The target was a sporulation protein from Butyrivibrio, possibly a single domain of it: MKEFSPIITIHGNKELYIENFKKIYELRNELVKIMTDESIVNIKGNNLYVEYMNDSDIKIIGNLSEVKLSEV

The starting binder was an antibody Fv, numbered sequentially along each chain: VH: QVQLVQSGAEVKKPGASVKVSCKASGYTFRNYFISWVRQAPGQGLEWMGWILLGSGITNYAQKLQGRVTMTTDTSTSTAYMELRSLRSDDTAVYYCARHSVRYFSAFGLWGRGTLVTVSS VL: DIQMTQSPSSVSASVGDRVTITCRASQGIDDDLAWYQQKPGKAPKLLIYAADNLESGVPSRFSGSGSGTDFTLTISSLQPEDFATYYCQQYSIESTTFGGGTKVEIK

A model of the two together, with the target as the first chain:
Amino acid sequence: MKEFSPIITIHGNKELYIENFKKIYELRNELVKIMTDESIVNIKGNNLYVEYMNDSDIKIIGNLSEVKLSEV
Amino acid sequence: QVQLVQSGAEVKKPGASVKVSCKASGYTFRNYFISWVRQAPGQGLEWMGWILLGSGITNYAQKLQGRVTMTTDTSTSTAYMELRSLRSDDTAVYYCARHSVRYFSAFGLWGRGTLVTVSS
Amino acid sequence: DIQMTQSPSSVSASVGDRVTITCRASQGIDDDLAWYQQKPGKAPKLLIYAADNLESGVPSRFSGSGSGTDFTLTISSLQPEDFATYYCQQYSIESTTFGGGTKVEIK
Repeated sequence: MKEFSPIITIHGNKELYIENFKKIYELRNELVKIMTDESIVNIKGNNLYVEYMNDSDIKIIGNLSEVKLSEV
Repeated sequence: QVQLVQSGAEVKKPGASVKVSCKASGYTFRNYFISWVRQAPGQGLEWMGWILLGSGITNYAQKLQGRVTMTTDTSTSTAYMELRSLRSDDTAVYYCARHSVRYFSAFGLWGRGTLVTVSS
Repeated sequence: DIQMTQSPSSVSASVGDRVTITCRASQGIDDDLAWYQQKPGKAPKLLIYAADNLESGVPSRFSGSGSGTDFTLTISSLQPEDFATYYCQQYSIESTTFGGGTKVEIK
């Protein structure tokens, strides 16, 4: 099995880090949607942007108001 | 009205470098990805890589690793693509394109293209 | 990388004809496929995204279908302004790729 479960880490209401994401569905100042193997991570807030990204990991920073996991 | 305005045509010799600019006018964006796509005369489209405006994070096509550098200037909302060690087969129109915000990685907005001619 | 095989490479057609262009991915890409139209000397223009969603401002005679590996662009009744080259694009993985193109020419 070569797939790794996503790991979502939230620091306060300012930073959200996803290990093992698949792709970005939306990337707006107030809404970010990230696909993983298990769910879509829906991130609401303001001044949201990508601070770090590589082929498997992504870090979103800004003012986080809601993080919701929905079905793929 | 959002537009991507590219720098003008360039003529270069083999071994030189070229740097093409792409300015996003009408809207300043931190979360926009800009891809560079080239098209040799009479040929199809070849993706070169993308850069994330703001952070400057990049992802280059494997074939171009080591020869391409993409940068951004957030104060002017401008993306740059530099291609080094030019060869005659680098002659192409170089397009910048903005990724769609809803259906990421489809390219909904394109610059007019910049012709780069590499000849001895 | 995902190879995109586009066919036919060219098609001759008359105004009013139904034109069908196919694109095949070397591995499954779900519906992460776009279609572009390009006229000589112009940048490509997005027609269809997510395999079957029509981009705003694109005439309804254009439609897309397919999922997985096999995709189709259809022009239901060819118009004079539709003579162009059409490209598919997969965006399922980080290294996006284009098909080789299909030139639609006047018969």

The site lay mostly on the target's strands, at K22 to R28, M35 and Y49 to M53, with loop residues N29, N47, L48 and D55 alongside. Heavy-chain residues covered hydrophobic side chains such as I24, L27, Y49, V50 and M53, while the light chain faced the charged K23 and D55. All structures and changes in binding described here were computed, not measured.

## Mutant 1: heavy-chain 100 and 101

Heavy-chain S100->N and V101->Q came together in CDR-H3. S100 had no stable contact, and V101 only grazed target Y25 to R28. The pair was predicted to favor binding and became the baseline. N100 remained out of contact, while Q101 hydrogen-bonded to the backbone of target L27, partly through its own backbone. Anchoring the loop to this strand probably helped, though neither change was tested alone.

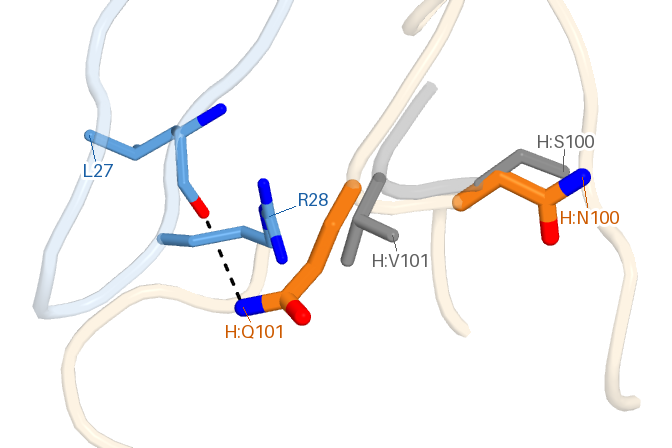
Heavy-chain S100->N and V101->Q near target L27 and R28, with old side chains in gray, new ones in orange and target residues in blue. These views use one predicted model apiece and draw its polar contacts as dashes; the discussion ignores those that don't recur across predictions.

## Mutant 2: heavy-chain 57 and light-chain 30

Heavy-chain I57->F was paired with light-chain D30->N. I57 had rested against target Y52 and M53, and D30 had formed a salt bridge with target K23. Relative to the baseline, predicted binding deteriorated sharply. The mutant could not be placed reliably on the target, so crowding by the ring and loss of the charge were only possible explanations.

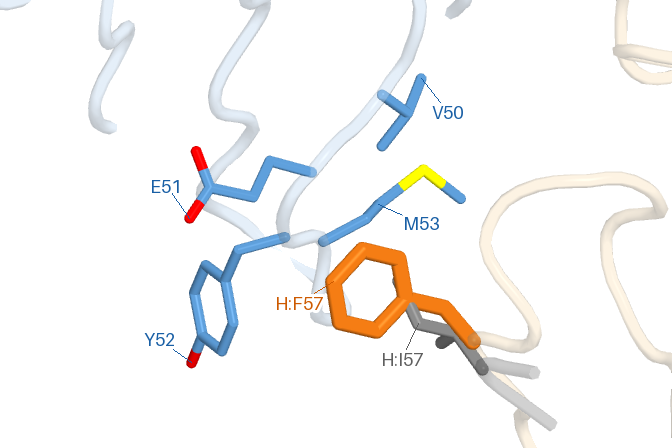
Heavy-chain I57->F beside target V50, E51, Y52 and M53.

## Mutant 3: light-chain 94

Light-chain E94->K reversed a charge in CDR-L3, where E94 had lain against the similarly negative target D55. The model expected binding to rise, and this mutant became the baseline. K94 still leaned on D55 but formed no salt bridge, so the gain likely came from relieving repulsion.

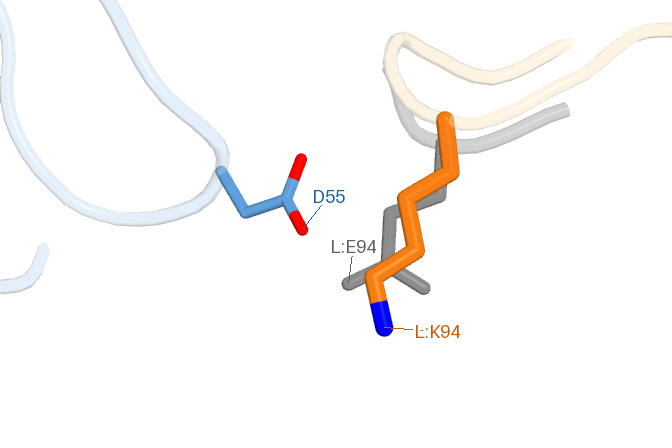
Light-chain E94->K beside target D55.

## Mutant 4: light-chain 93 and 94

Light-chain I93->T and K94->S replaced residues that had touched target F21 and I24, and target D55, respectively. Predicted binding was worse than that of the baseline. Neither new residue kept a lasting contact, and light-chain D30 lost its salt bridge to target K23. The smaller polar side chains probably loosened the light chain's hold.

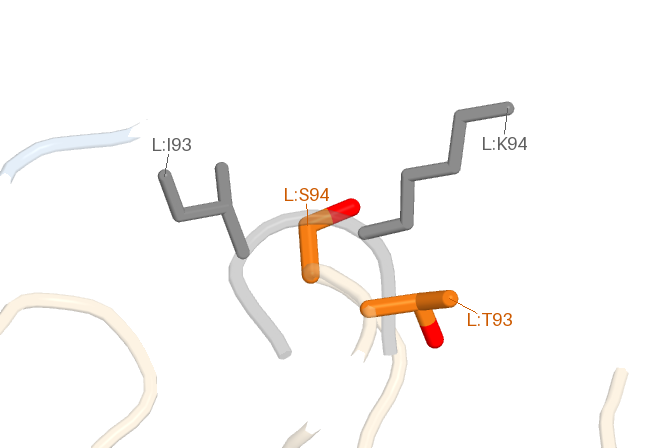
Light-chain I93->T and K94->S, with the old binder laid onto the new pose and no target residue near enough to draw.

## Mutant 5: heavy-chain 55 and light-chain 32

Heavy-chain S55->F accompanied light-chain D32->Q. S55 had brushed target V50, and D32 had made a salt bridge with target K23. According to the model, the pair likely diminished binding greatly. No trustworthy pose emerged. Added bulk in CDR-H2, the missing negative charge, or both could have been responsible.

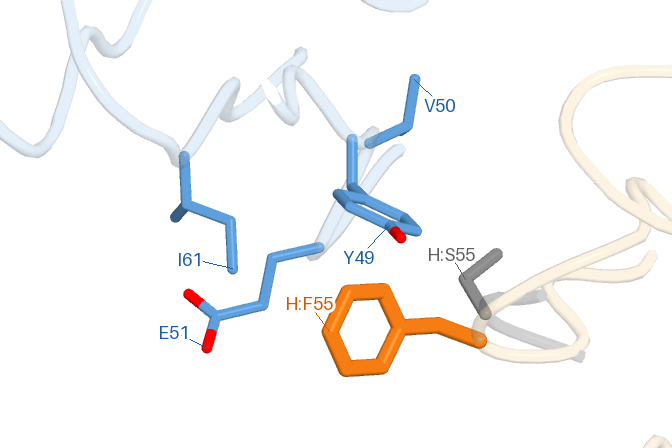
Heavy-chain S55->F near target Y49, V50, E51 and I61.

## Mutant 6: heavy-chain 104 and light-chain 94

Heavy-chain F104->L came with light-chain K94->S. F104 had shared a backbone hydrogen bond with target I24, and K94 had rested on target D55. Their predicted influence on binding was neutral, and the baseline stayed. L104 packed against I24, S94 hardly reached D55, and light-chain I93 shifted from target F21 to M53. Serine's acceptability here pointed to I93->T as the likelier problem in mutant 4, unless L104 masked a cost.

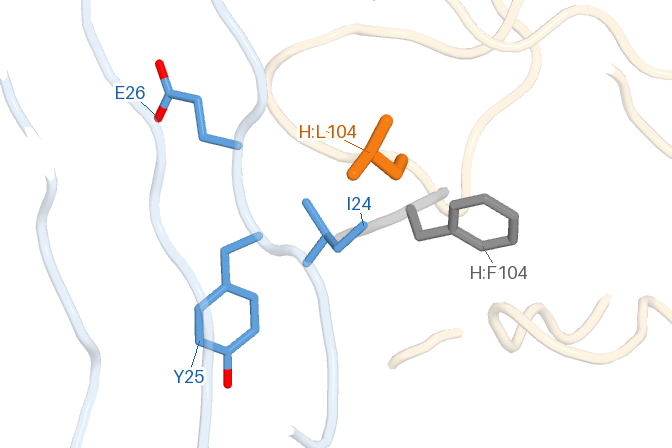
Heavy-chain F104->L beside target I24, Y25 and E26.

## Mutant 7: heavy-chain 57 and light-chain 93

Heavy-chain I57->V was combined with light-chain I93->F. I57 had contacted target Y52, and I93 had contacted target F21 and I24. Predicted binding remained about level with the baseline. V57 only skimmed Y52 and M53, whereas F93 spread over F21, M53 and D55. Either both hydrophobic swaps were tolerated or their effects cancelled.

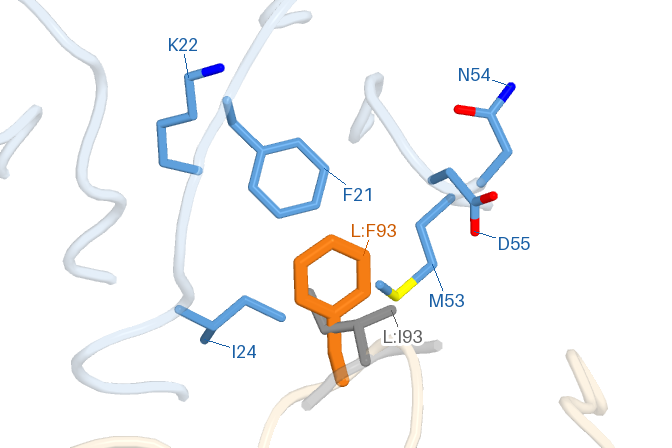
Light-chain I93->F among target F21, I24, M53 and D55.

## Mutant 8: heavy-chain 103 and 104

Heavy-chain Y103->I and F104->D removed two aromatic residues whose backbones had hydrogen-bonded to target Y25 and I24, respectively. The model expected binding to hold. Both bonds disappeared, I103 settled against I24, and D104 made only glancing contact with it. Neither ring seemed essential, although the new isoleucine packing may have offset a loss.

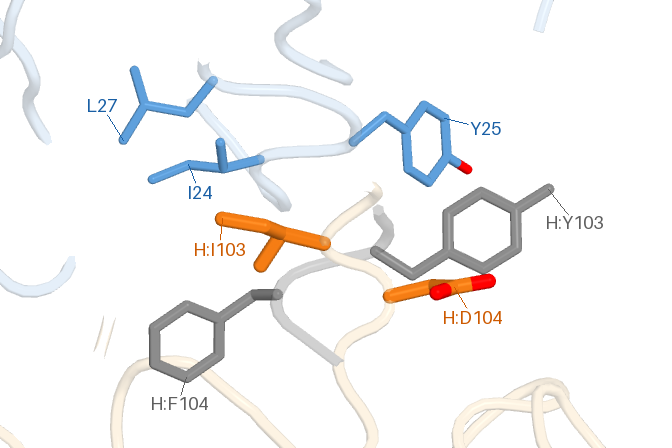
Heavy-chain Y103->I and F104->D near target I24, Y25 and L27.

## Mutant 9: heavy-chain 31 and light-chain 94

Heavy-chain N31->H was made with light-chain K94->R. N31 had packed against target L27 and Y49 and hydrogen-bonded to N29 and the L48 backbone, while K94 had touched target D55. Modelled binding was worse than that of the baseline. H31 kept all but the L27 contact, R94 bonded to the D55 backbone, and heavy-chain R102 came near the like charge of target R28. Histidine may have fitted this spot less snugly than asparagine.

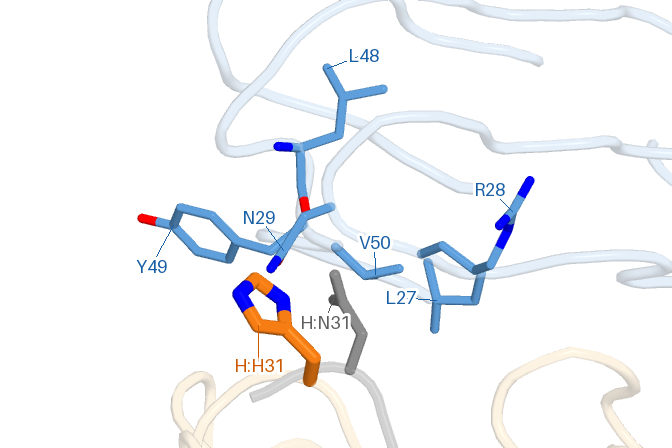
Heavy-chain N31->H among target L27, N29, L48 and Y49.

## Mutant 10: heavy-chain 101 and 102

Heavy-chain Q101->M and R102->M altered CDR-H3. Q101 had bonded to the target L27 backbone and leaned on R28, while R102 had lightly touched target Y25 and E26. The model suggested that the pair likely diminished binding. M101 kept only the R28 contact, M102 stayed peripheral, and heavy-chain N31 lost its bond to target N29. Methionine lacks glutamine's hydrogen-bonding amide, which plausibly mattered, although losing the arginine could also have contributed.

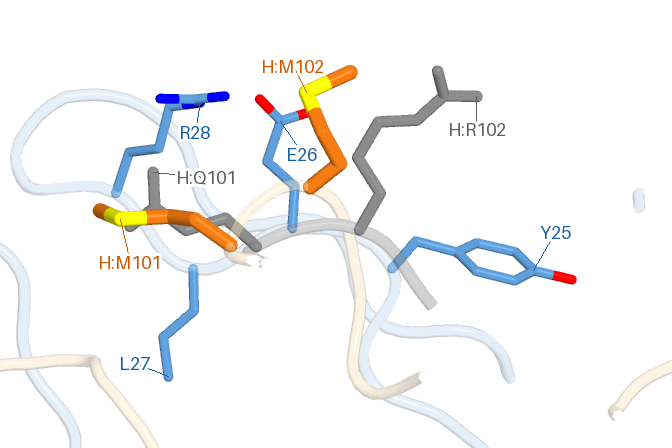
Heavy-chain Q101->M and R102->M along target Y25 to R28.

## Mutant 11: heavy-chain 104

Heavy-chain F104->Y added a hydroxyl to the residue whose backbone had paired with target I24. It had a neutral influence on predicted binding. Y104 lay against I24 and Y25 without that hydrogen bond, apparently an even trade.

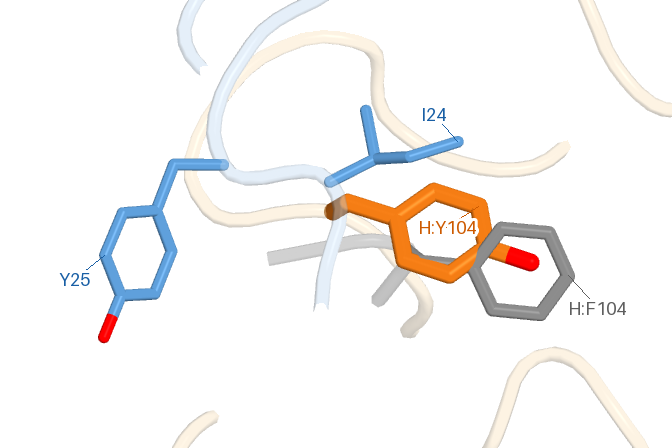
Heavy-chain F104->Y beside target I24 and Y25.

## Mutant 12: light-chain 94

Light-chain K94->R, this time alone, replaced the lysine resting on target D55. Predicted binding was essentially unchanged from the baseline. R94 kept that contact and bonded to the backbones of K22 and D55, to no evident benefit. This made heavy-chain N31->H the likelier cause of the decline in mutant 9.

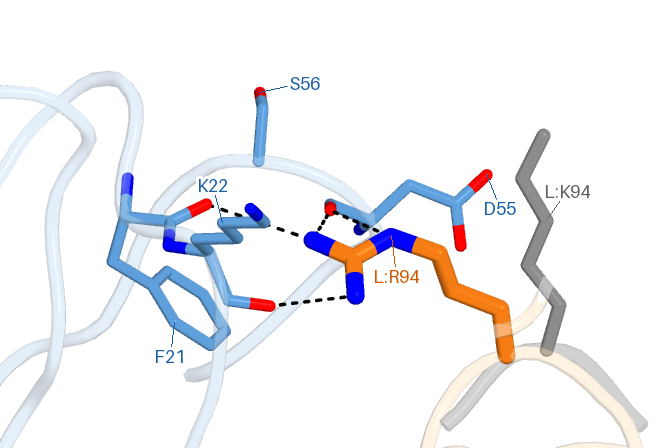
Light-chain K94->R near target F21, K22, D55 and S56.

## Mutant 13: heavy-chain 103

Heavy-chain Y103->R changed a residue that had shared a backbone hydrogen bond with target Y25. The model expected binding to hold. R103 kept the bond, and with isoleucine also tolerated in mutant 8, the side chain here seemed to matter little.

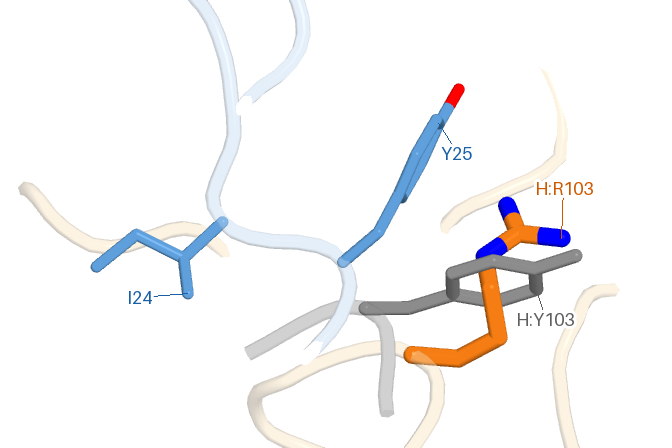
Heavy-chain Y103->R beside target I24 and Y25.

## Mutant 14: heavy-chain 104 and light-chain 31

Heavy-chain F104->V was joined by light-chain D31->G. F104 had paired with the target I24 backbone, and D31 had just reached target K23. Predicted binding was better than that of the baseline, and both changes were carried forward. V104 packed along I24, Y25 and E26 and made a backbone hydrogen bond with Y25. G31 had no persistent contact, and light-chain I93 moved from target F21 to M53. Compact, beta-branched valine favors strand geometry and may have lain closer along the target than F, L, Y or D had.

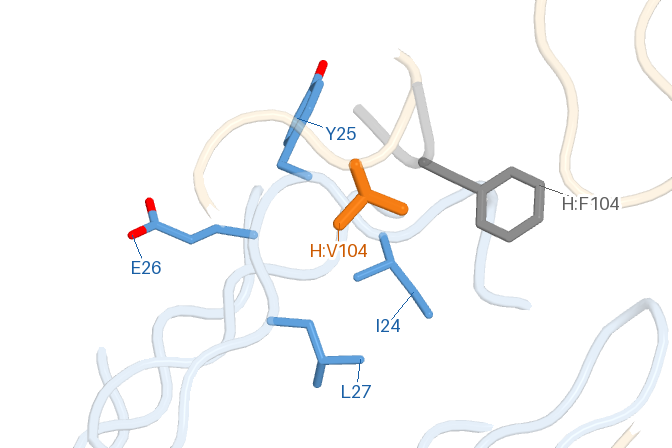
Heavy-chain F104->V along target I24, Y25, E26 and L27.

## Mutant 15: heavy-chain 52 and light-chain 30

Heavy-chain L52->K came with light-chain D30->E. L52 had sat against target V50, and D30 had grazed target K23 and M35. By the model's account, binding likely fell a long way. K52 still touched V50, and E30 formed a salt bridge with K23. Heavy-chain R30 and Y103 gained hydrogen bonds to the backbones of target N47 and Y25, while heavy-chain V104 stopped packing on Y25. These contacts did not explain so large a drop, but burying a charge on a hydrophobic patch was a plausible cause.

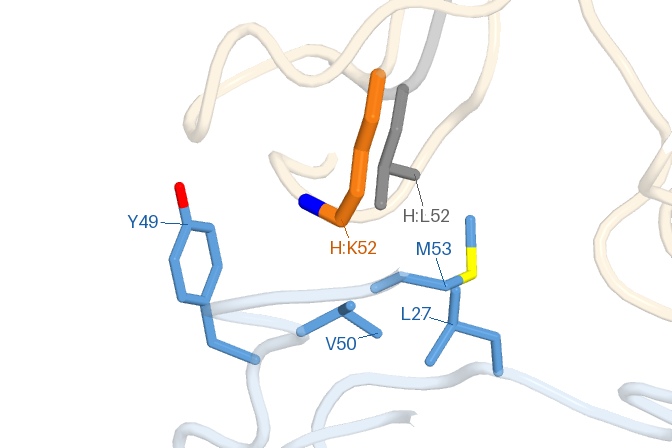
Heavy-chain L52->K near target L27, Y49, V50 and M53.

## Mutant 16: light-chain 32 and 94

Light-chain D32->S and K94->R replaced the salt-bridge partner of target K23 and the residue leaning on target D55. The pair was predicted to disfavor binding strongly. S32 made only a hydrogen bond to K23, and R94 scarcely met D55. Since K94->R alone had been neutral on an earlier baseline, the lost salt bridge was the probable cause, consistent with mutant 5.

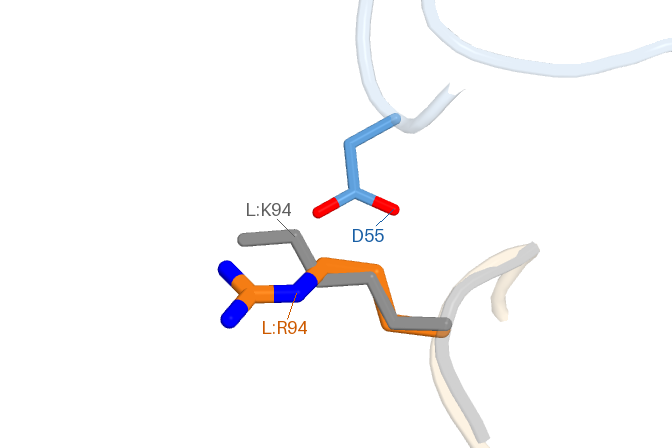
Light-chain K94->R beside target D55.

## Mutant 17: heavy-chain 104

Heavy-chain V104->F restored the original residue where valine had packed along target I24 to E26 and paired with the Y25 backbone. Relative to the baseline, predicted binding deteriorated. F104 touched only I24, and heavy-chain F33 lost contact with target L27, although light-chain D30 gained contact with target K23. Because light-chain G31 remained, this reversal showed that valine itself contributed, probably through its closer fit to the strand.

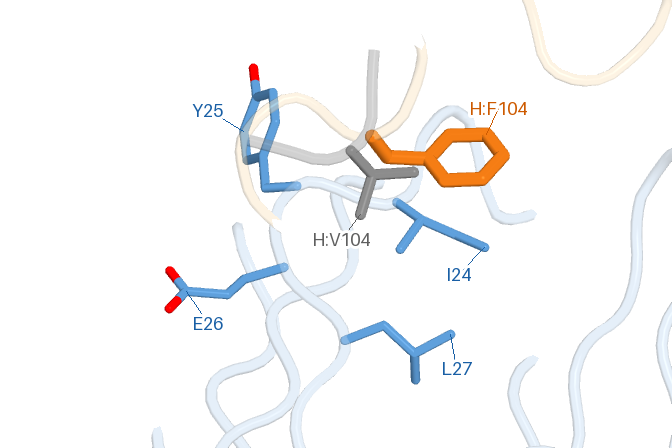
Heavy-chain V104->F along target I24, Y25, E26 and L27.

## The final design and its site

Mutant 14 was the best overall, carrying heavy-chain S100->N, V101->Q and F104->V with light-chain D31->G and E94->K. It had a confidently modelled interface and was predicted to bind far better than the start.

Its sequence was: VH: QVQLVQSGAEVKKPGASVKVSCKASGYTFRNYFISWVRQAPGQGLEWMGWILLGSGITNYAQKLQGRVTMTTDTSTSTAYMELRSLRSDDTAVYYCARHNQRYVSAFGLWGRGTLVTVSS VL: DIQMTQSPSSVSASVGDRVTITCRASQGIDGDLAWYQQKPGKAPKLLIYAADNLESGVPSRFSGSGSGTDFTLTISSLQPEDFATYYCQQYSIKSTTFGGGTKVEIK

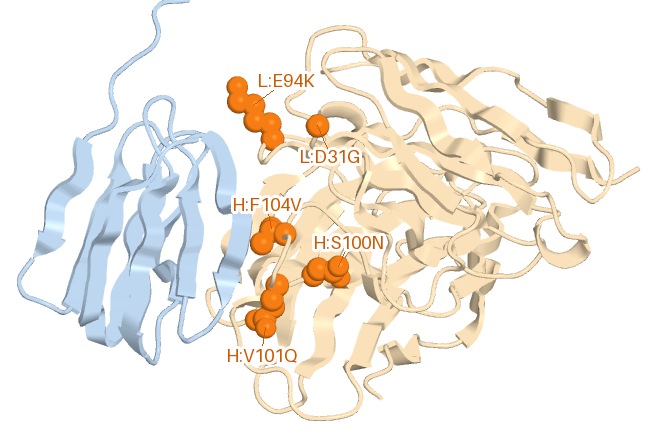
The whole final complex, with the target in pale blue, the binder in pale orange and the side chains that differ from the start as orange spheres.

The predictions favored a CDR-H3 lying close along target I24 to R28, with a hydrogen-bonding glutamine at heavy-chain 101 and a compact valine at 104, while 103 was permissive. They favored keeping heavy-chain N31 against target L27, N29, L48 and Y49, and hydrophobic residues at heavy-chain 52 and 57 over target V50, Y52 and M53. Heavy-chain R30, F33 and W50 also lined the interface but were never varied.

On the light chain, the predictions favored an acidic residue at 32 for target K23, a hydrophobic one at 93, and lysine or arginine at 94 beside target D55. They argued against a negative charge at light-chain 94 and against neutralizing light-chain D32. Less certainly, since these came only in paired changes, they also argued against aromatic bulk at heavy-chain 55 or 57 and a charge at heavy-chain 52.